The target was 7,8-dihydroneopterin aldolase, an enzyme of folate biosynthesis, from a bacterium of the Bacteroidota/Chlorobiota group. The site lay along two helices and the loop between them, and the binder was a nanobody.

Target sequence: MDKLTLKGLRFHAPHGYYEEERIEGNDFEVDLVFYADLSEAGRSDDLSQTIDYQKAETAVKNIMEGTSVKLIETLTLRIGEQVFETFPNLQKLEVSVRKMEPPIETKAEYSEVQMTWTR

Starting nanobody: QVQLQESGGGLVQAGGSLRLSCAASGGSLGLEDMAWFRQAPGKAREFAAGINWNGSSIDYEDSVKGRFTISRDNAKNTMYLQMNSLKPEDTAVYYCAAAYAVGKDKLGDEDEYVYWGKGTQVTVSS

Predicted starting complex, target first:
């Protein structure tokens, strides 16, 4: 099964467990991986035969710039539910949300939640 | 899974009033943006009214402004449409729609909504 990846969508948004984080904002990255047969789009060079990932990007942007939440699990779940509903014929979707430079004692590049939807 | 249930439709005389309700259940809590769309016989589905999570952003289709009032009660997870001064041209199936979020100034854009109810019939007789 082929895949189309939209990797590294970046946002600054007021999500975080601590109130200071929700006031100052955090940096996030989002990945979407769509699993589908892409050969017909490739053979026909026809945009209508592929995944309209601009619709998915819009859903991600709306959620990430929407109401503040505490947990990246909530963001990941909302994104996946809304994106998967947007493409009812899609067999599999993976969603990753990374919170960059999380507020922990050890210096880390990110913490990441990754979830999968299947039909 | 998010589920939307409309109620309150029916038959009413022109000039009368109806109040539609849309109860949301399932999925993650916090459906942020909700709207009413309607489909008259033989026509495409069209926007009627939309509301964001705290009611600070509300939009109406021009032909219903001043007659319809959208509201929501987040404690009950329910959106309402108060329809006054009803006209025969308001006859339609009314659909509740929702998303976890829609874009700024996009409350009236049908393509922003992913969860839909089955609709409730409103018939306005002459």
């Amino acid at each position: 099964m082929d895949k189309l990846t939209l990797k590294g969508l970046r946002f600054h948004a007021p999500h975080g467990y601590y109130e200071e984080e929700r006031i100052e904002g955090n940096d996030f990255e989002v990945d979407l991986v769509f699993y589908a047969d892409l050969s017909e789009a490739g053979r026909s060079d026809d945009l209508s035969q592929t995944i309209d990932y601009q619709k998915a990007e819009t859903a991600v942007k709306n959620i990430m710039e929407g109401t503040s939440v505490k947990l990246i699990e909530t963001l990941t779940l909302r994104i996946g539910e809304q994106v998967f509903e947007t493409f009812p014929n899609l067999q599999k979707l993976e969603v990753s949300v990374r919170k960059m430079e999380p507020p922990i004692e050890t210096k880390a590049e990110y913490s990441e939640v990754q979830m999968t939807w299947t039909r | 899974q998010v589920q939307l249930q409309e109620s309150g439709g029916g038959l009413v005389q022109a000039g009368g009033s109806l109040r539609l309700s849309c109860a949301a259940s399932g999925g993650s809590l916090g459906l942020e943006d909700m709207a009413w769309f309607r489909q008259a016989p033989g026509k495409a589905r069209e926007f009627a009214a939309g509301i964001n999570w705290n009611g600070s952003s509300i939009d109406y289709e021009d032909s219903v402004k001043g007659r319809f009032t959208i509201s929501r009660d987040n404690a009950k997870n329910t959106m309402y449409l108060q329809m006054n001064s009803l006209k025969p041209e308001d006859t339609a199936v009314y659909y509740c729609a929702a998303a976890y979020a829609v874009g700024k100034d996009k409350l009236g854009d049908e393509d922003e909504y992913v969860y839909w109810g089955k609709g409730t019939q409103v018939t306005v007789s002459s």

Residues are numbered sequentially along each chain, without an antibody numbering scheme. On the target, one helix presented N62 and I63, the loop held G66 and T67, and the other helix offered a polar stretch including R78, E81, Q82 and E85. All structures here were computed, as was every rise or fall in binding, and none was checked by experiment.

The nanobody began with CDR3 against the helices. Its Y100 lay among target I63, R78, E81 and Q82, supported by binder residues A101, E112, V114 and Y115. From CDR1, the L29 backbone hydrogen-bonded to target R78, and E32 to target T67.

The first mutant combined G30N in CDR1 with A99R in CDR3, and its predicted affinity was lower than the starting design's. G30 had only grazed target R78, and A99 target Q82. The mutant could not be placed reliably on the target. Either larger side chain may have been hard to accommodate, but their effects could not be separated.

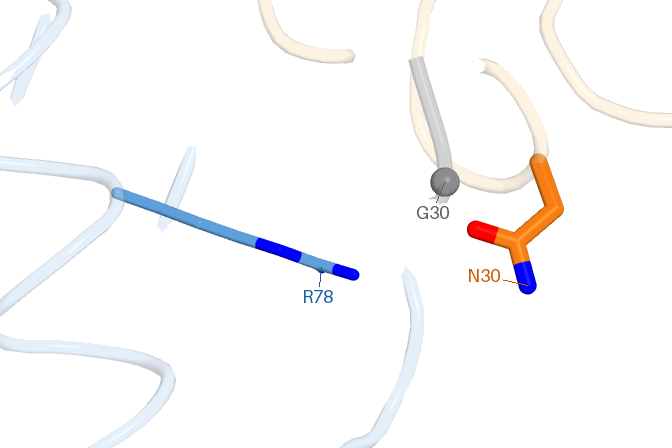
G30N near target R78, with the mutant overlaid on the earlier pose, the old side chain in gray, the new one in orange and target residues in blue. In every panel, a dashed line is a polar contact in that particular model; only those that persist from model to model count as bonds in the text.

Y115F, in CDR3, gave a much higher predicted affinity. The tyrosine had rested against target E85, while phenylalanine reached both E81 and E85, and binder S28 gained packing against target R78. Removing the hydroxyl may have let the ring settle along the carbon stems of the glutamates without burying a polar group. This became the best design so far.

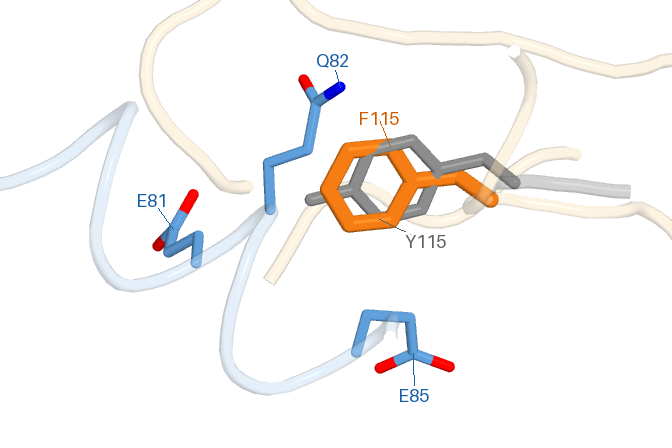
Y115F beside target E81, Q82 and E85.

With V114I added to that design, predicted affinity was much lower. The CDR3 valine had fitted against target Q82 and E85, and the isoleucine mutant had no dependable pose. Isoleucine is just one carbon larger, which suggests there was little spare room against this helix.

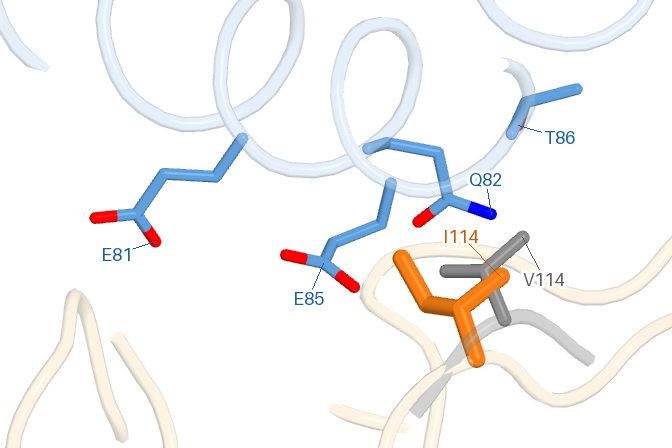
V114I with target E81, Q82, E85 and T86.

Pairing A99Y with E112T in CDR3 lowered predicted affinity sharply. A99 had sat at the fringe of target Q82, and E112 had hydrogen-bonded to target N62. The new binding arrangement was uncertain. A bulky ring might have crowded the base of the loop, or the shorter threonine might have fallen short of N62.

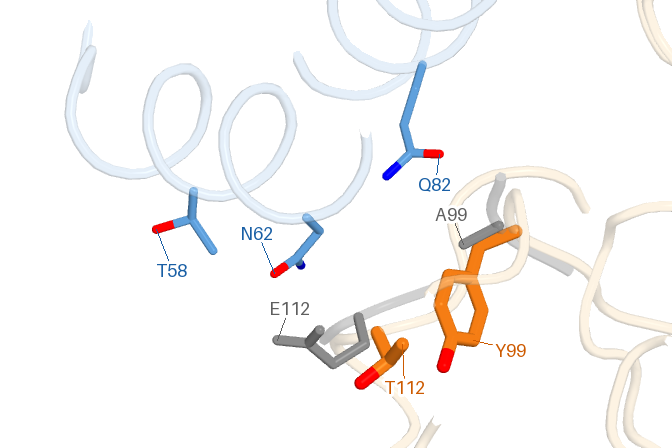
A99Y and E112T with target T58, N62 and Q82.

The mutant carrying L31Y and Y100W had far lower predicted affinity. In the best design so far, L31 of CDR1 leaned on target T67 and R78, while Y100 hydrogen-bonded to target E81 and, through its backbone, to Q82. No convincing complex emerged after the edits. Tryptophan is wider than tyrosine and lacks its hydroxyl, a plausible source of trouble, though the new ring at 31 could also have contributed.

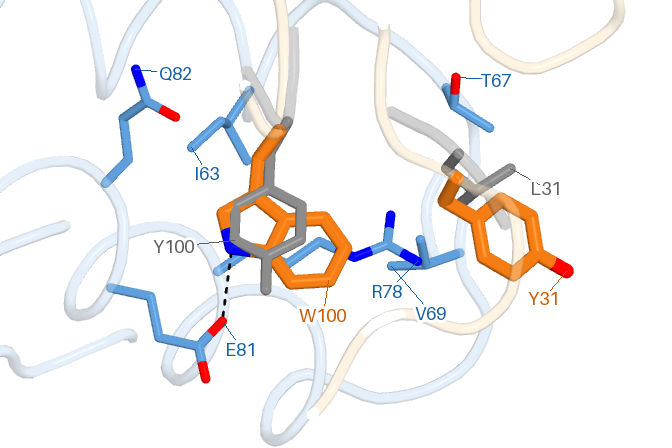
L31Y and Y100W among target I63, T67, V69, R78, E81 and Q82.

L29N left predicted affinity essentially unchanged and was not kept. Leucine and asparagine alike only brushed target R78, so this CDR1 side chain seemed to matter little. Elsewhere, binder S28 lost its hydrogen bond and packing with R78, while binder Y100 gained packing against target E81, shifts that may have offset each other.

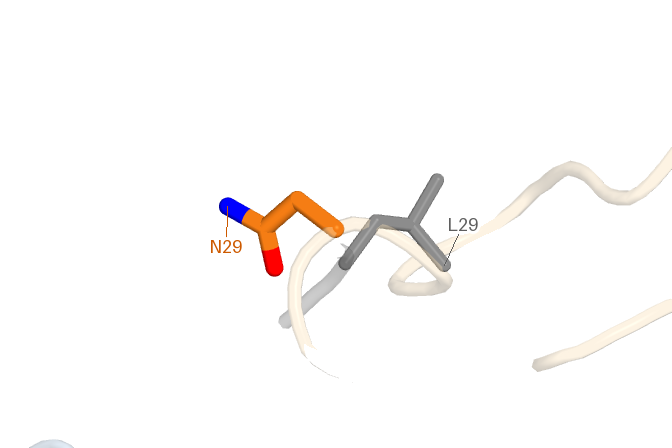
L29N, with no target residue near enough to draw.

A101L together with V114G made predicted affinity much lower. A101 had nestled against target N62 and I63, and V114 against target Q82 and E85, but the mutant's position was too uncertain to assign contacts. One edit added bulk against the first helix and the other removed a side chain from the second, so crowding and lost packing were both possible causes.

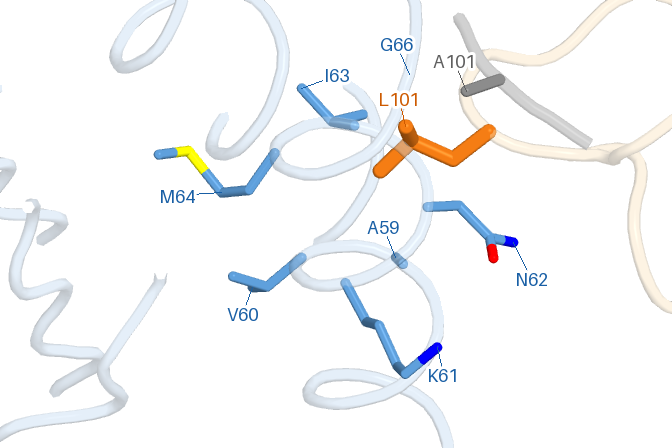
A101L overlaid on the earlier pose, with target A59 through M64 and G66.

For S28D with L31E, both in CDR1, predicted affinity was far lower. S28 had hydrogen-bonded to target R78, and L31 had packed against target T67 and R78. Each new acid formed a salt bridge with the arginine, although position 31 no longer packed against T67. Those bridges may not have repaid the cost of stripping water from the charges, especially near a helix that also carried E81 and E85.

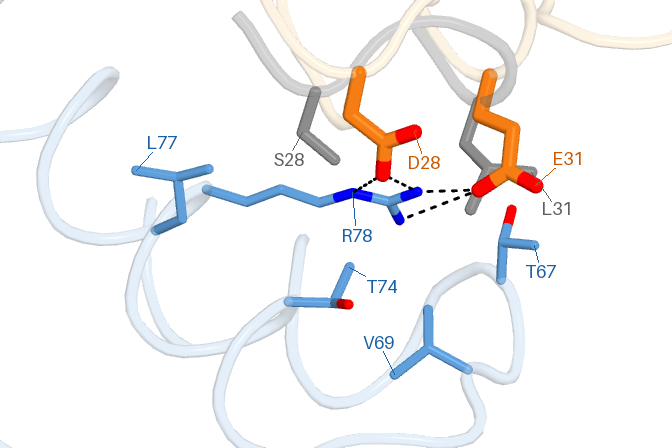
S28D and L31E with target T67, V69, T74, L77 and R78.

On its own, S28W lowered predicted affinity. Tryptophan still lay against target R78 but gave up the serine's hydrogen bond, while binder Y100 gained packing on target E81. L29N had lost the same bond without a penalty, so the bulk of the ring may have been part of the problem.

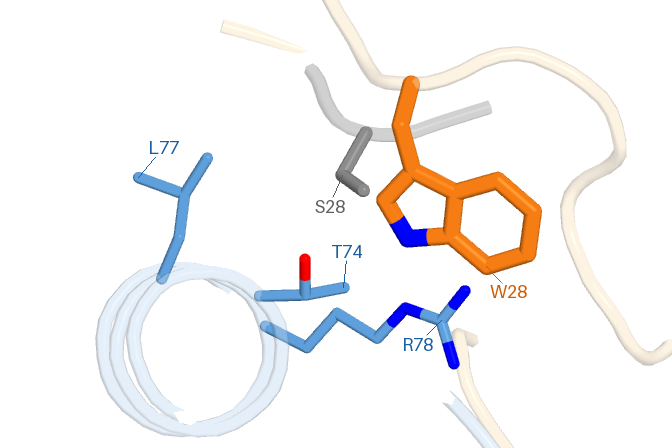
S28W beside target T74, L77 and R78.

Predicted affinity dropped steeply with G27K. The glycine had just skimmed target E81, and lysine found no lasting partner, despite its complementary charge. Neighboring binder S28 also lost its hold on target R78. Glycine permits backbone shapes that other residues resist, so replacing it may have distorted CDR1.

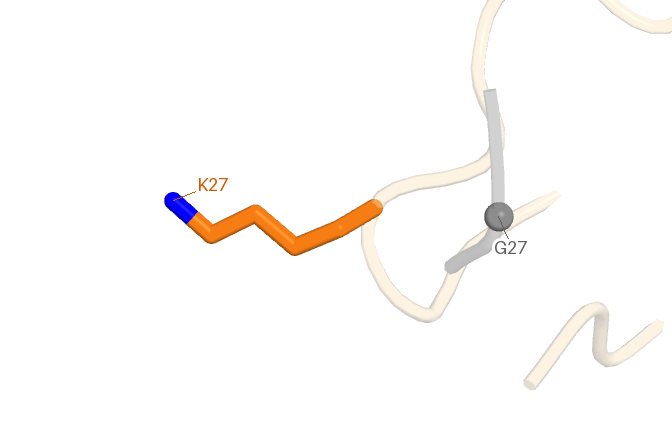
G27K, with the earlier binder overlaid on the new pose and no target residue in drawing range.

S28Q and A99S together raised predicted affinity. Glutamine kept the packing and hydrogen bond with target R78, extended to target L77, and added a backbone hydrogen bond to target E81. Serine at 99 stayed at the edge of target Q82, and binder Y100 gained packing against E81. The contacts suggested a benefit from a longer, neutral polar residue at 28, but neither edit was tested alone. Both joined Y115F in the best design so far.

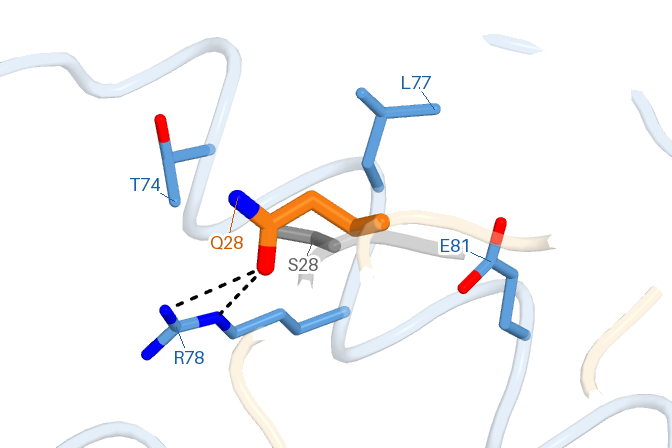
S28Q with target T74, L77, R78 and E81.

Built on that design, the S99P and A101L mutant showed much lower predicted affinity. S99 had been in marginal contact with target Q82, and A101 had packed against target N62 and I63. No trustworthy pose was found. Proline could have bent the base of CDR3, and leucine could have been too large, but A101L again came with a second edit that clouded its effect.

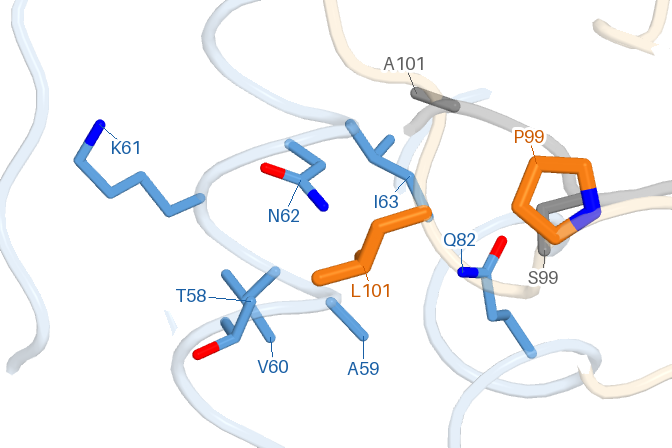
S99P and A101L overlaid on the earlier pose, with target T58 through I63 and Q82.

Shortening a CDR3 acid through E112D gave lower predicted affinity. Glutamate had hydrogen-bonded to target N62, whereas aspartate made only glancing contact with target T58, N62 and Q82. With the charge unchanged, reach was the likely difference. A new hydrogen bond from binder S99 to Q82 was apparently not enough to compensate.

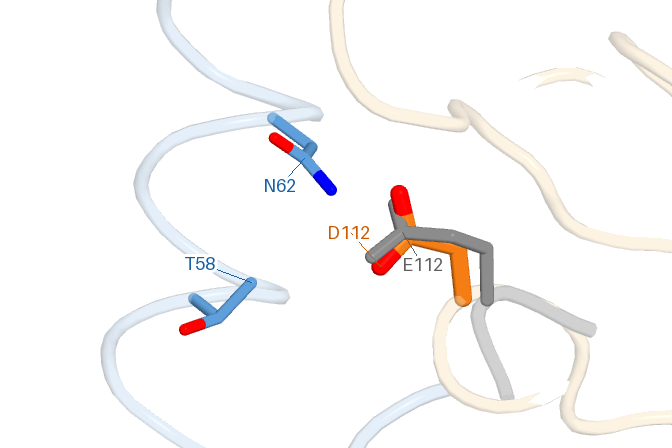
E112D near target T58 and N62.

I58T, in the binder's CDR2, also came out lower in predicted affinity. Neither isoleucine nor threonine touched the target consistently, and the only contact change was a hydrogen bond gained between binder S99 and target Q82. The contacts did not explain this result.

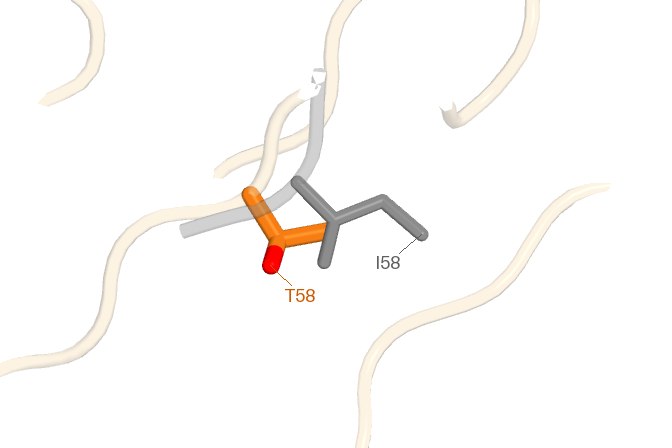
I58T, with no target residue close enough to show.

With G27Y, predicted affinity was far lower. Tyrosine, like glycine, scarcely reached target E81. Binder E32 lost its hydrogen bond to target T67, although binder L31 gained packing on target R78 and S99 bonded to target Q82. As with lysine, a side chain at 27 altered contacts elsewhere in CDR1, consistent with glycine helping to set the loop's shape.

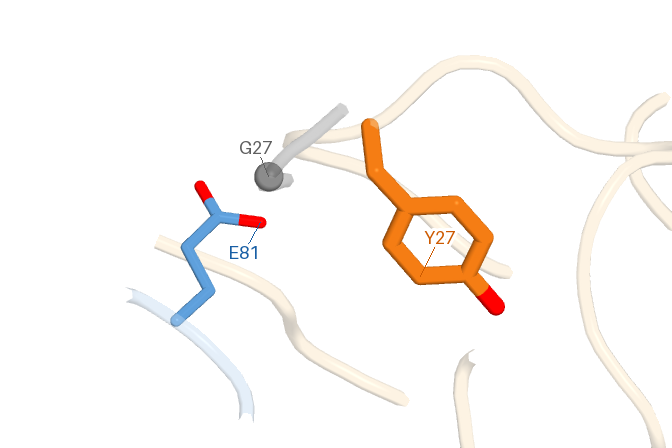
G27Y near target E81.

L31F produced a much higher predicted affinity. By this stage L31 had no stable contact with the target, and phenylalanine had none either. Instead, framework residue V2 gained packing against target E81, binder S99 hydrogen-bonded to target Q82, and binder V102 formed a backbone-to-backbone hydrogen bond with target N62. Binder A101 lost its packing on target I63, and E112 its bond to N62. The ring may have acted indirectly, by changing how the nanobody's loops sat together. It was carried into the best design so far.

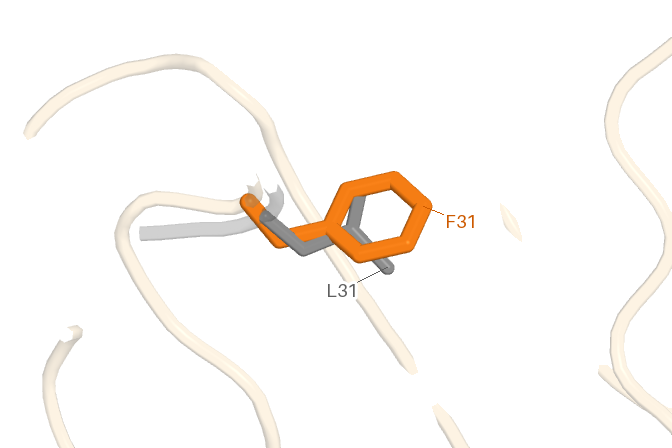
L31F, with no target residue within drawing distance.

Removing a hydroxyl with Y100F sent predicted affinity much lower. The ring still lay among target I63, R78, E81 and Q82, and the backbone bond to Q82 survived, but the hydrogen bond to E81 was gone. Also lost were binder V2's packing on E81 and the bonds from binder E32 and V102 to the target backbone at T67 and N62. The hydroxyl probably helped to position the wider interface.

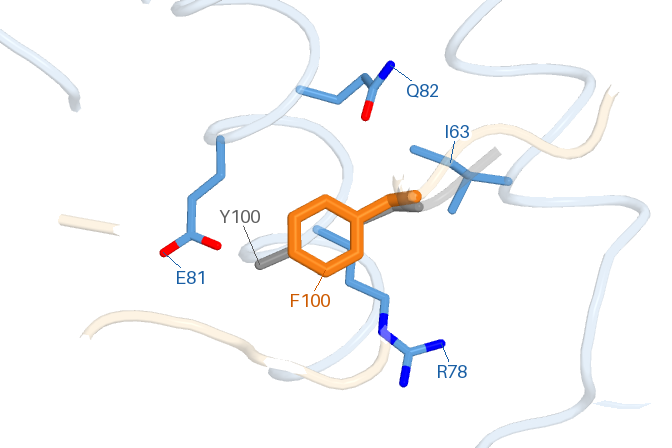
Y100F among target I63, R78, E81 and Q82.

Combining Y100N with F115Y resulted in far lower predicted affinity. Y100 had spanned the two helices, and F115 had lain along target E81, Q82 and E85. The mutant had no well-defined pose. It removed the central ring and reversed an earlier favorable edit, so both changes may have contributed.

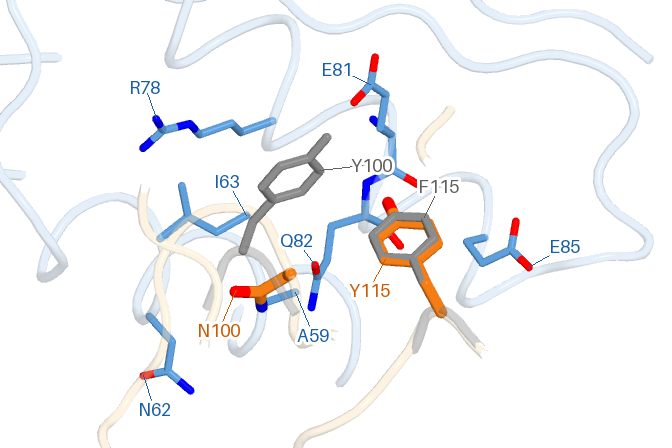
Y100N and F115Y overlaid on the earlier pose, with target A59, N62, I63, R78, E81, Q82 and E85.

The best design overall carried S28Q, L31F, A99S and Y115F. Its predicted affinity was much higher than the starting nanobody's, and its interface was modelled with confidence.

Final nanobody: QVQLQESGGGLVQAGGSLRLSCAASGGQLGFEDMAWFRQAPGKAREFAAGINWNGSSIDYEDSVKGRFTISRDNAKNTMYLQMNSLKPEDTAVYYCAASYAVGKDKLGDEDEYVFWGKGTQVTVSS

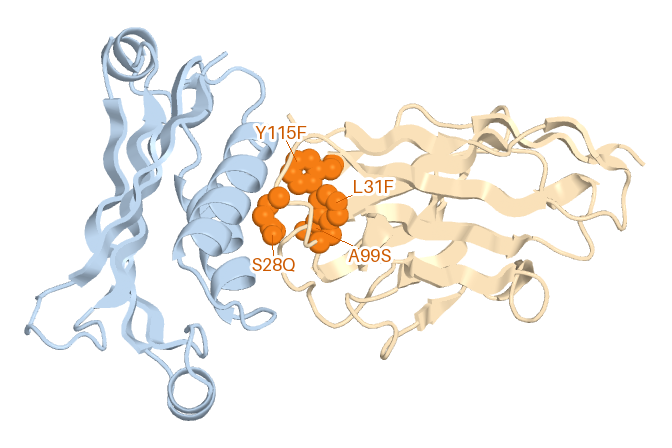
The whole final complex, with the target in pale blue, the binder in pale orange and the side chains that differ from the start as orange spheres.

Against this target, the predictions favor a binder centered on tyrosine at 100, with its ring between the helices and its hydroxyl bonded to target E81. At 115 they prefer phenylalanine, packed along target E81, Q82 and E85, so the same hydroxyl removal can help or hurt depending on whether the group has a partner. Valine suits 114, against target Q82, E85 and T86, and glutamate is preferred to aspartate at 112, although its bond to target N62 did not persist. Small residues at 99 and 101 look safest, on evidence from paired edits only, while the V102 backbone pairs with N62.

In CDR1, the favored pattern is glycine at 27, phenylalanine at 31 in an apparently supporting role, and glutamine at 28 (tested only alongside S99) reaching across target T74, L77 and R78. Binder E32 and W53 of CDR2 supply hydrogen bonds to target T67. The predictions argue against large side chains at 27, tryptophan at 28, even a little extra bulk at 114, losing the hydroxyl at 100, and surrounding target R78 with acids. Although the site is rich in charge, they favor neutral side chains that fit closely and make well-placed hydrogen bonds.